# Side-chain replacements in a minibinder against dihydrofolate reductase

The target was dihydrofolate reductase from *Phaeodactylibacter luteus*: MKNRDQRYKGNMMLVSCTASKNRQQPMVKLFIAATLDGYIARKDGSIDWLEELPNPSGNDHGYNHFYNSIQGLIMGRQTYEDVAAFDMPWPYAGKPTYVFSRSKMAPFSTPDTSQGGSVSRAWLSSLPEKVRSGLWLVGGGELIGAFLQEKLVDEITLCLFPRLLGEGRPLFKGVYPECVLRRKAVEPFDSGLVNITYDII

The starting design was an 85-residue minibinder: MDFSLIKVFSDKSLKPSDKEKILRRLTKFLDPDYRYELYFRGSPDRWSVMAFAFIDGQWVFTARLVVRKIPGSDDFEVNRVPYIF

The predicted pose of the binder on its target:
Amino acid sequence: MKNRDQRYKGNMMLVSCTASKNRQQPMVKLFIAATLDGYIARKDGSIDWLEELPNPSGNDHGYNHFYNSIQGLIMGRQTYEDVAAFDMPWPYAGKPTYVFSRSKMAPFSTPDTSQGGSVSRAWLSSLPEKVRSGLWLVGGGELIGAFLQEKLVDEITLCLFPRLLGEGRPLFKGVYPECVLRRKAVEPFDSGLVNITYDII
Amino acid sequence: MDFSLIKVFSDKSLKPSDKEKILRRLTKFLDPDYRYELYFRGSPDRWSVMAFAFIDGQWVFTARLVVRKIPGSDDFEVNRVPYIF
Repeated sequence: MKNRDQRYKGNMMLVSCTASKNRQQPMVKLFIAATLDGYIARKDGSIDWLEELPNPSGNDHGYNHFYNSIQGLIMGRQTYEDVAAFDMPWPYAGKPTYVFSRSKMAPFSTPDTSQGGSVSRAWLSSLPEKVRSGLWLVGGGELIGAFLQEKLVDEITLCLFPRLLGEGRPLFKGVYPECVLRRKAVEPFDSGLVNITYDII
Repeated sequence: MDFSLIKVFSDKSLKPSDKEKILRRLTKFLDPDYRYELYFRGSPDRWSVMAFAFIDGQWVFTARLVVRKIPGSDDFEVNRVPYIF
């Protein structure tokens, strides 16, 4: 059963002083793991340190709940290639994935995958309404910076690992305007990981 | 859980006796109502495992796991990784 009303729950009425702009505004959510010292991967791209965290309760740290809340994915070319290189099915089948690259990419072999347009509100607004209502900005750091530069990120969930990596690929890189965050939630776990969620004002 | 609902793929040799022990430890992270495909990558002492459930006609990623052989033992421990990528 198609439930458009649930998809827009919390939308609406609070939203706009101008009824003529009733279209669902794009919602871009950054959900990403990082070390306490601000890295998302080792210099060579390895994320082996994710596997080293003891997790006695077996908690998924909110992943499934988050994944069920989004309708599409945005990722950079390197991130796409890293996931596609695993010898496994595409993990995001059933939801569109938009891959960003400065050059035209070859046709994709993974399901529901296409090249994204410009890093802009206009491109986001051109997406189907259900899709743009919940977009996961997967990474990496260069694309995150580009989305921040254009003020396109609405929510950040940092899955903060209790680790200092010392060096690596930074979570936040590039130039982007200073922005104010409003804390939405904090969820600590017995693994030592803490999820911190912010809205960007 | 019925192990006939689980299909295992691996990039390295995986002994049938090890597979049985690992599945016994791993199933607490799986919903017994679904079919699964598990993708093992690594070595006999340490596997990274990606778990996919068949839900509503699609294979859905549900968990990333690490399987480690317990030193000096014929048994394994399983840890759920808190983030996929």

In the starting model, the binder's strands lay against two neighbouring parts of the target: a hydrophobic loop carrying Phe86, Met88, Pro89 and Pro91, and a helix presenting the acidic Glu51 and Glu52. The binder's last strand ran beside the target loop around Asn55, and its C-terminal tail reached towards target Phe31, Tyr63 and Phe161. All structures and binding effects described here were predicted by computation, not measured in experiments.

## 1. Positions 29 and 39

The first design changed binder phenylalanine 29 to tryptophan and tyrosine 39 to methionine. Phe29, in a helix, had touched target Gly58, while Tyr39, in the second strand, had rested against target Met88 and Pro89. Predicted affinity fell sharply, and the starting design was retained.

Trp29 reached target Ser57 as well as Gly58, but Met39 kept only Pro89. Binder Phe52 also lost target Met88 and Pro91, and binder Ser48 lost its hydrogen bond to target Glu51. The tyrosine ring may have supported aromatic packing across the hydrophobic loop, although neither replacement was tested alone.

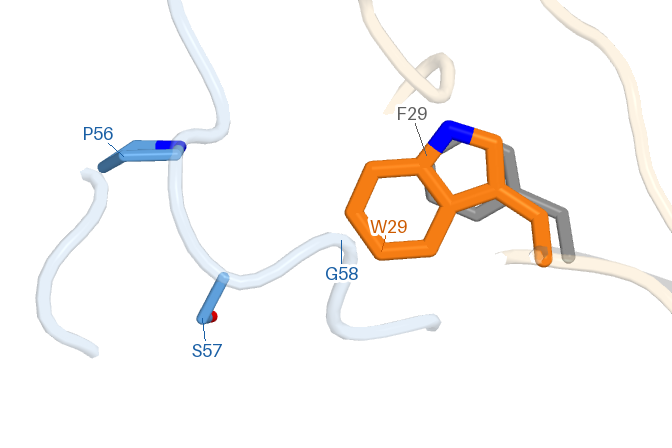
Binder phenylalanine 29 (gray) to tryptophan (orange), with target Pro56, Ser57 and Gly58 in blue. Throughout, dashed lines are the polar contacts of just the one model drawn; the text follows the consensus of the predictions, so the two can differ.

## 2. Positions 82 and 85

Two replacements were made in the binder's tail, proline 82 to isoleucine and phenylalanine 85 to leucine. Pro82 had contacted target His61, Phe161 and Leu193, and Phe85 had lain among target Ile47, Val83, Phe86 and Met88. The design ranked about level with the start and was not kept.

Ile82 met target Phe31, His61, Cys159 and Phe161, whereas Leu85 retained only Val83. A gain at one position may have offset a loss at the other.

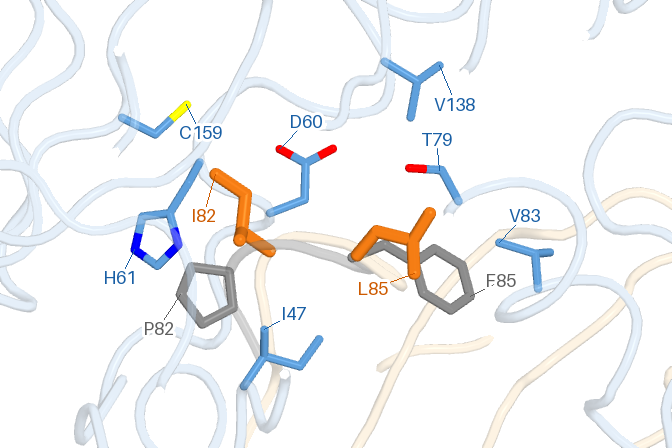
Binder proline 82 to isoleucine and phenylalanine 85 to leucine, with target residues including Ile47, His61, Val83 and Cys159.

## 3. Positions 50 and 82

This design changed binder methionine 50 to phenylalanine and proline 82 to leucine. Met50, in the third strand, had leaned on target Phe86 and Met88, and Pro82 on target His61, Phe161 and Leu193. The modelled interface improved, making this the best design so far.

Phe50 kept the methionine's partners, and Leu82 exchanged target Leu193 for Cys159. Nearby, binder Ile84 gained target Phe31 and Ile32, while binder Tyr83 lost its hydrogen bond to the Phe31 backbone. Both larger side chains plausibly covered hydrophobic surface more fully, but their contributions could not be separated.

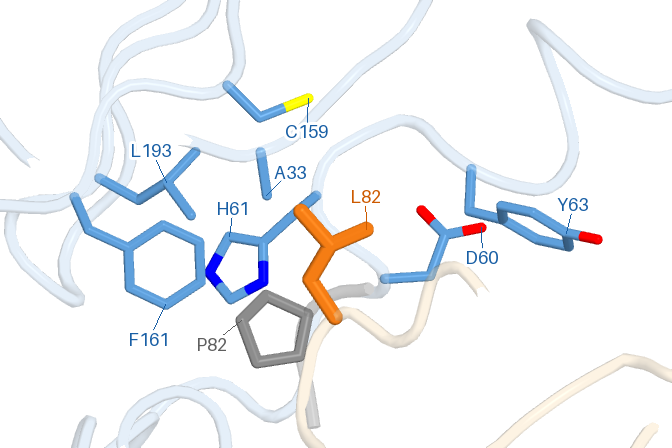
Binder proline 82 to leucine, with target residues including His61, Cys159, Phe161 and Leu193.

## 4. Position 83

Binder tyrosine 83, which now lay against target Ile47, was changed to proline. The replacement was predicted to stabilize the complex and was carried forward.

Pro83 contacted target Tyr63. Hydrogen bonds formed from binder Ser48 to target Glu51 and from binder Arg80 to the target Gly58 backbone, and binder Val81 met target Leu50, although binder Ile84 left Phe31 and Ile32. Removing the bulky ring probably let the tail settle differently, with benefits beyond the replaced residue.

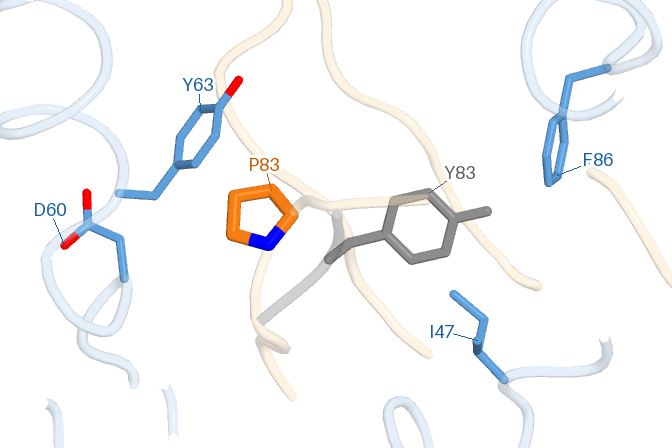
Binder tyrosine 83 to proline, with target Ile47, Asp60, Tyr63 and Phe86.

## 5. Position 13

Binder serine 13, a loop residue without a persistent target partner, was changed to proline. Predicted affinity hardly moved, and serine stayed.

Pro13 was equally uninvolved. Some contacts elsewhere lapsed, including a salt bridge between binder Arg41 and target Asp87, without evident cost.

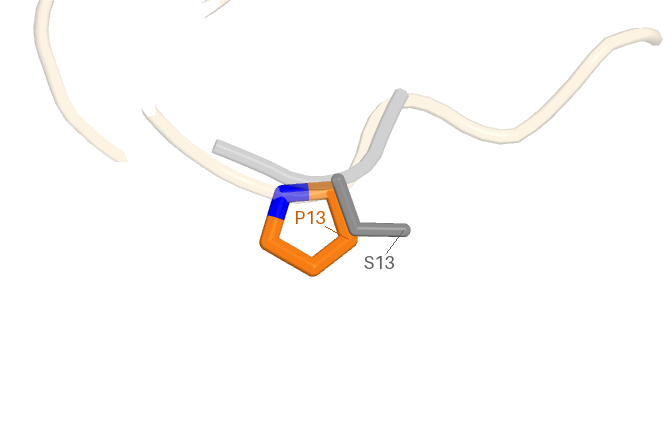
Binder serine 13 to proline, with no target residue near enough to be drawn.

## 6. Position 41

In the binder's second strand, arginine 41 was changed to phenylalanine. The arginine had lain against target Asp87, forming a salt bridge with its side chain and a hydrogen bond to its backbone. The design ranked higher and became the best design so far.

Phe41 spread across target Phe86, Asp87 and Met88. An exposed salt bridge often contributes little because water competes for both charges, so covering the aspartate's hydrophobic neighbours was probably worth more than pairing with its charge.

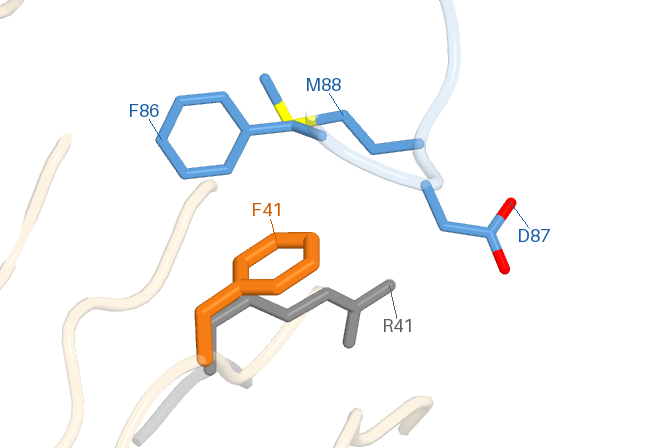
Binder arginine 41 to phenylalanine, beside target Phe86, Asp87 and Met88.

## 7. Position 31

The next replacement, aspartate 31 to alanine, concerned a binder loop residue that had made no lasting contact with the target. The modelled interface was essentially unaffected, and the replacement was dropped. Ala31 found no partner either, suggesting that the charge here mattered little.

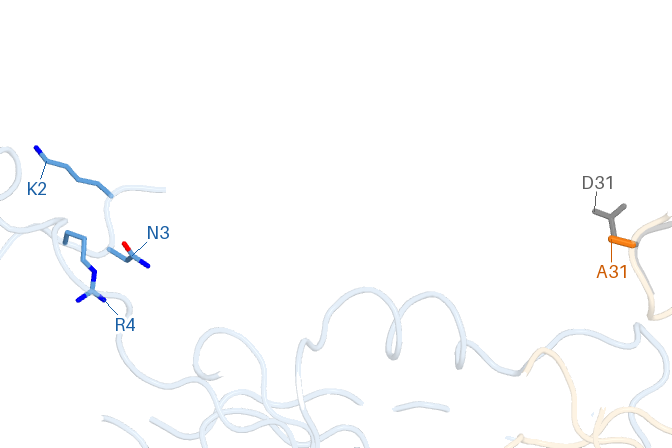
Binder aspartate 31 to alanine, with target Lys2, Asn3 and Arg4.

## 8. Position 41

Binder phenylalanine 41, which covered target Phe86, Asp87 and Met88, was changed to leucine. The two designs ranked about equally, so phenylalanine remained.

Leu41 held Phe86 and Asp87 but no longer reached Met88. Hydrophobic character therefore seemed sufficient at this position, even without an aromatic ring.

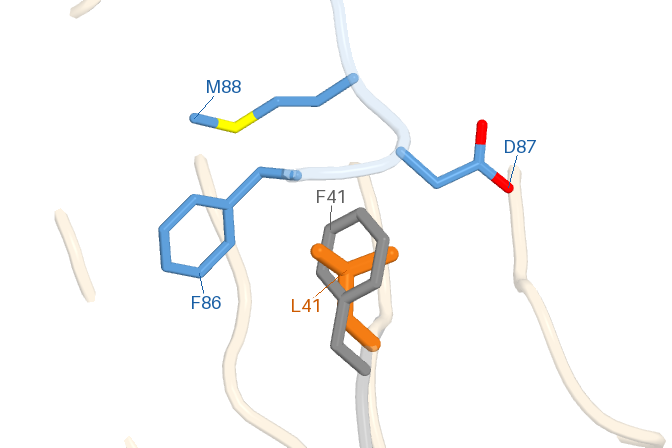
Binder phenylalanine 41 to leucine, beside target Phe86, Asp87 and Met88.

## 9. Position 83

In the binder's tail, proline 83, a neighbour of target Tyr63, was changed to valine. Predicted affinity fell, and proline was retained.

Val83 still touched Tyr63, but the adjacent binder Ile84 lost target Ala33, Tyr63 and Trp136. Valine branches close to the backbone and may have favored a tail conformation that drew Ile84 away from these partners.

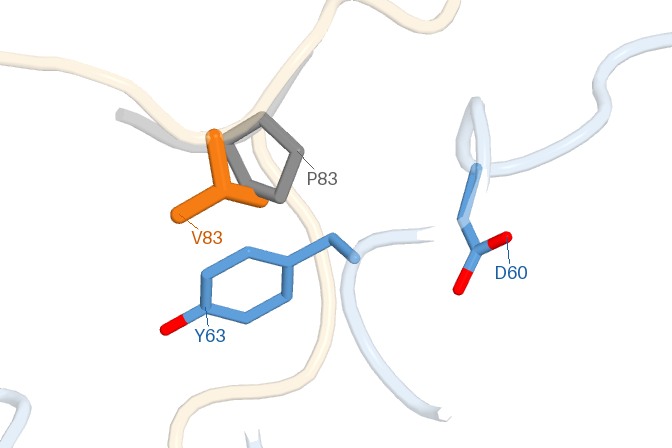
Binder proline 83 to valine, with target Asp60 and Tyr63.

## 10. Position 62

Threonine 62, in the binder's fourth strand, had only grazed target Asn64 and was changed to glutamine. The ranking held steady, and the replacement was not adopted. Despite its greater length, Gln62 established no consistent contact with the target.

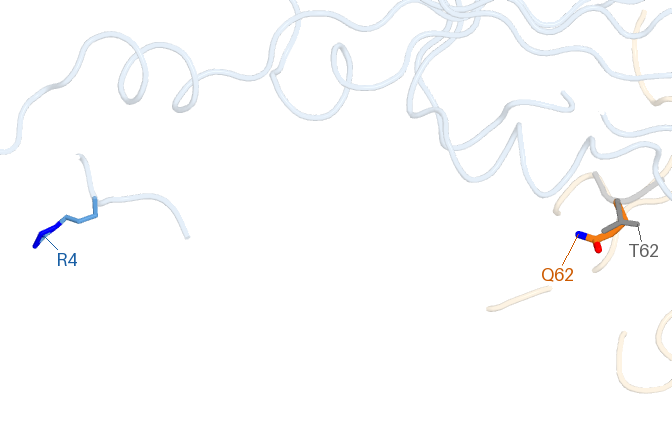
Binder threonine 62 to glutamine, with target Arg4.

## 11. Position 50

Changing binder phenylalanine 50 to tyrosine added a hydroxyl to the ring that lay against target Phe86 and Met88. The complex was predicted to be about as stable as before, and phenylalanine stayed.

Tyr50 kept both partners and made no hydrogen bond to the target. The shared ring probably supplied the useful contact, with the hydroxyl merely tolerated.

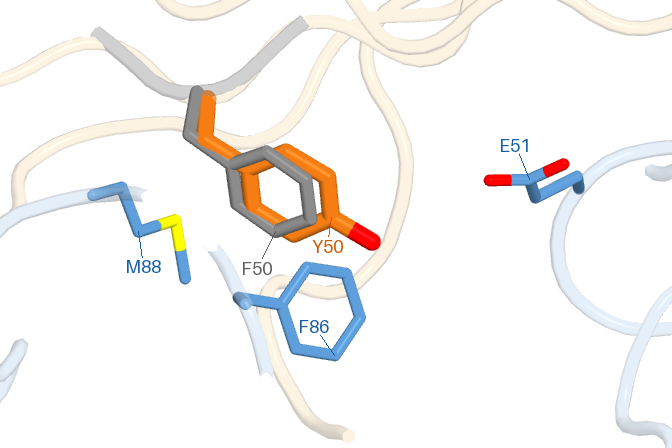
Binder phenylalanine 50 to tyrosine, with target Glu51, Phe86 and Met88.

## 12. Position 83

Binder proline 83, in contact with target Tyr63, was here changed to serine. Predicted affinity was little altered, leaving the best design so far in place.

Ser83 also met Tyr63, and binder Ile84 kept its partners. Because serine matched proline while tyrosine and valine did less well, the position appeared to favor a compact residue without valine's branching. Proline's rigidity did not seem essential.

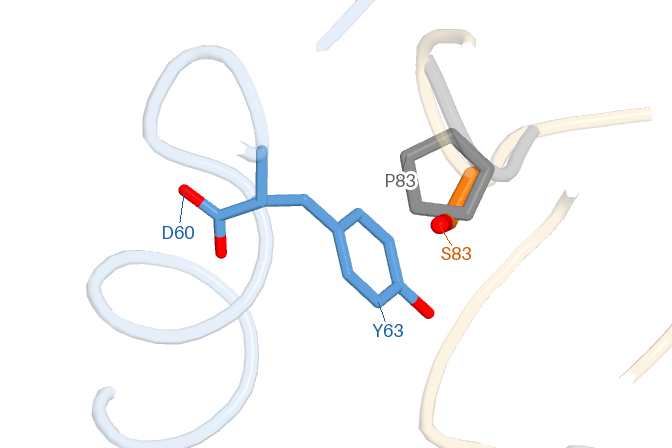
Binder proline 83 to serine, with target Asp60 and Tyr63.

## 13. Position 79

In the binder's fifth strand, asparagine 79 was changed to phenylalanine. It had touched target Pro54 and formed hydrogen bonds to the backbone of target Leu53 and Asn55. The modelled interface neither improved nor deteriorated appreciably, and asparagine was kept.

Phe79 lay along all three residues without the hydrogen bonds, while binder Arg46 gained a salt bridge to target Glu52 and a hydrogen bond to the target Asp48 backbone. These gains may have balanced the losses.

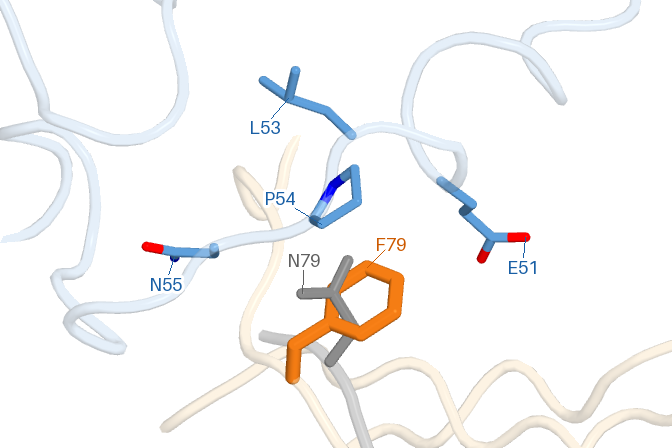
Binder asparagine 79 to phenylalanine, with target Glu51, Leu53, Pro54 and Asn55.

## 14. Position 55

Isoleucine 55, in the binder's third strand but without a regular target contact, was changed to glutamate. The design ranked alongside the best design so far and was set aside. Glu55 also failed to engage the target, which probably explained why the new charge had so little effect.

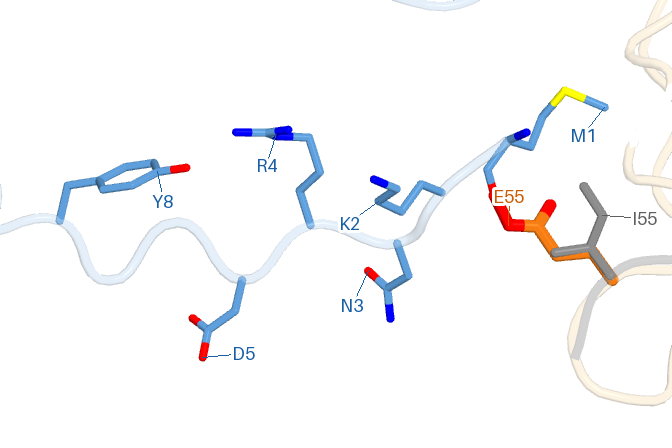
Binder isoleucine 55 to glutamate, with target residues including Lys2, Arg4 and Tyr8.

## 15. Position 64

This design changed binder arginine 64 to histidine. From the fourth strand, the arginine had rested on target Glu51 and formed a salt bridge with it. No clear shift in predicted affinity followed, and arginine remained.

His64 stayed against Glu51 and formed a hydrogen bond to it. A hydrogen-bond donor apparently could stand in for the salt bridge, perhaps because binder Arg46 still offered a positive charge nearby.

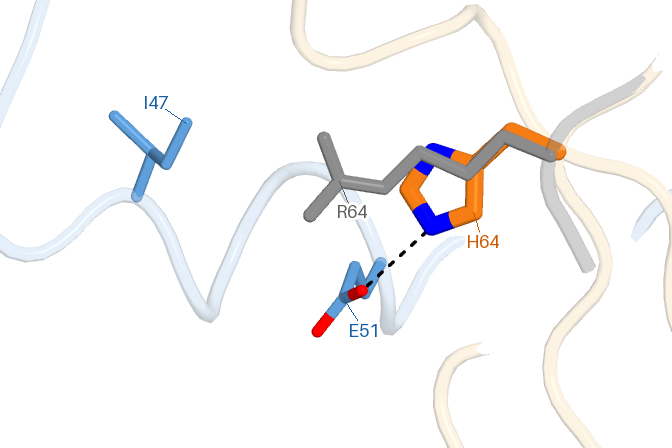
Binder arginine 64 to histidine, with target Ile47 and Glu51.

## 16. Position 79

Binder asparagine 79, which touched target Pro54 and hydrogen-bonded to the backbone on either side of it, was changed to tyrosine. The ranking was much the same, and the replacement was not carried forward.

Tyr79 lay against target Leu53 and Pro54 and formed a hydrogen bond to the target Glu51 backbone. Binder Arg46 gained the same contacts as in the phenylalanine design. Again, aromatic packing seemed a roughly even exchange for the asparagine's interactions.

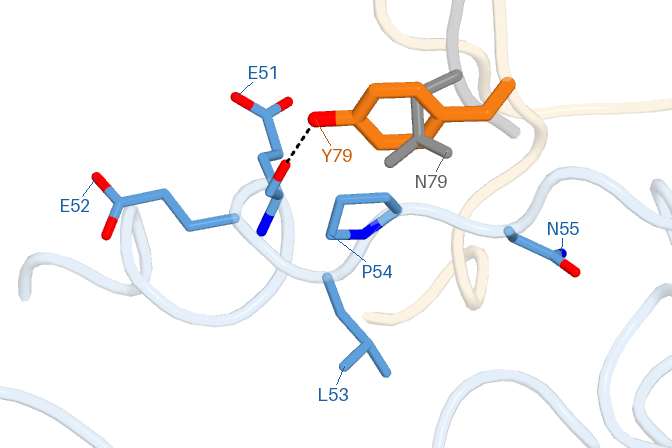
Binder asparagine 79 to tyrosine, with target Glu51 through Asn55.

## 17. Positions 55 and 81

Two binder replacements were combined, isoleucine 55 to leucine and valine 81 to isoleucine. Ile55 had lacked a stable partner, whereas Val81, in the tail, had sat against target Leu50 and Glu51. Together they were predicted to destabilize the complex, and both were discarded.

Leu55 remained unengaged and Ile81 kept the valine's partners. Amid other shifts, binder Ser48 lost its hydrogen bond to Glu51, and binder Phe61 and Asn79 lost target Pro91 and Pro54, respectively. Since position 55 had tolerated glutamate, crowding by Ile81 seemed the likelier cause, although it was not tested alone.

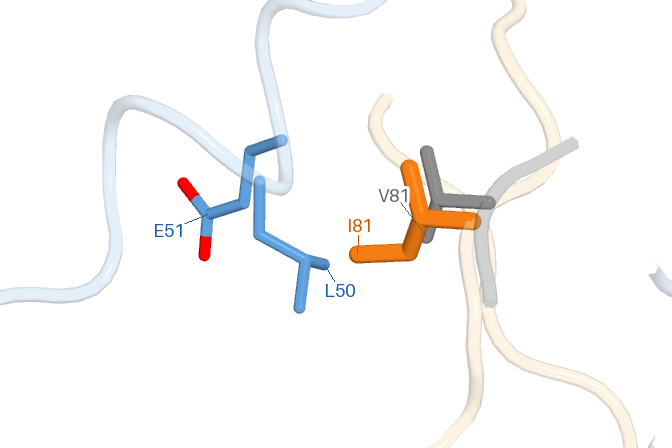
Binder valine 81 to isoleucine, beside target Leu50 and Glu51.

## 18. Positions 39 and 62

Binder tyrosine 39 was changed to serine, and threonine 62 to leucine. Tyr39 had covered target Met88 and Pro89, while Thr62 had brushed target Asn64. The modelled interface deteriorated, and neither replacement was kept.

Ser39 made only marginal contact with Met88, as did Leu62 with Asn64. Loss of the tyrosine ring was the more plausible explanation and agreed with the first design, though a second replacement accompanied it both times.

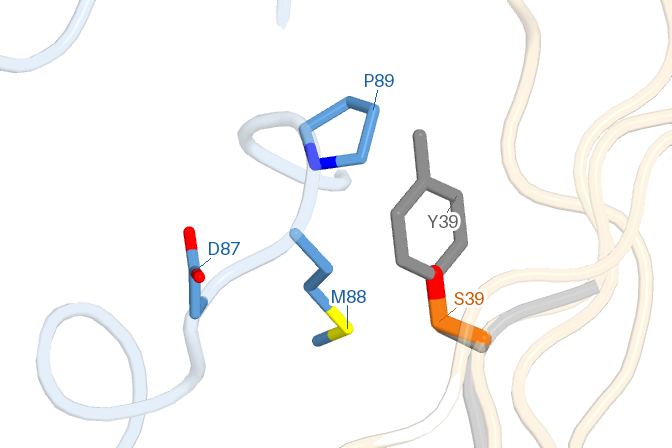
Binder tyrosine 39 to serine, with target Asp87, Met88 and Pro89.

## The resulting binder and the target's preferences

Design 6 was the best overall and ranked far above the start. It combined methionine 50 to phenylalanine, proline 82 to leucine, tyrosine 83 to proline and arginine 41 to phenylalanine.

Its sequence was: MDFSLIKVFSDKSLKPSDKEKILRRLTKFLDPDYRYELYFFGSPDRWSVFAFAFIDGQWVFTARLVVRKIPGSDDFEVNRVLPIF

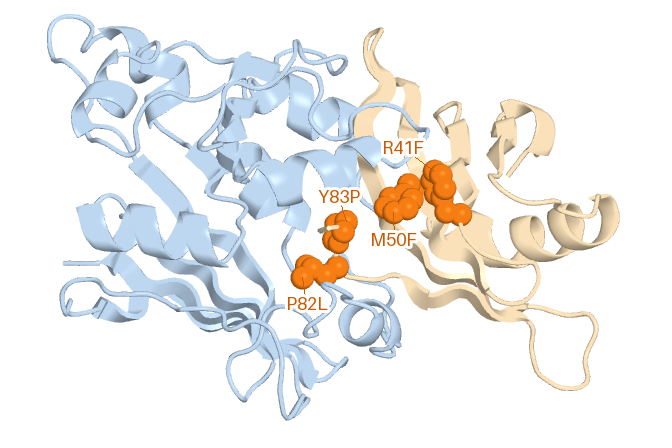
The final complex, with the target in pale blue, the binder in pale orange and side chains differing from the start as orange spheres.

The predictions favored a broad hydrophobic face against the target loop from Phe86 to Pro91, supplied by binder Tyr39, Phe41, Phe50, Phe52 and Phe61. Phenylalanine or leucine suited position 41 better than a salt-bridging arginine, and either phenylalanine or tyrosine served at position 50. Target Glu51 was met by polar groups from binder Arg46, Ser48 and Arg64, with histidine acceptable at 64. Binder position 79 accommodated asparagine or an aromatic ring, beside the hydrogen bonds that binder Arg80 made to the target loop.

In the binder's tail, the favored model placed hydrophobic Val81, Leu82, Ile84 and Phe85 against the target, with a compact residue, proline or serine, preferred at 83. The predictions argued against tyrosine or valine at 83 and, less certainly, against enlarging Val81 or removing the ring at 39. Single replacements at the peripheral binder positions 13, 31, 55 and 62 offered no predicted gain.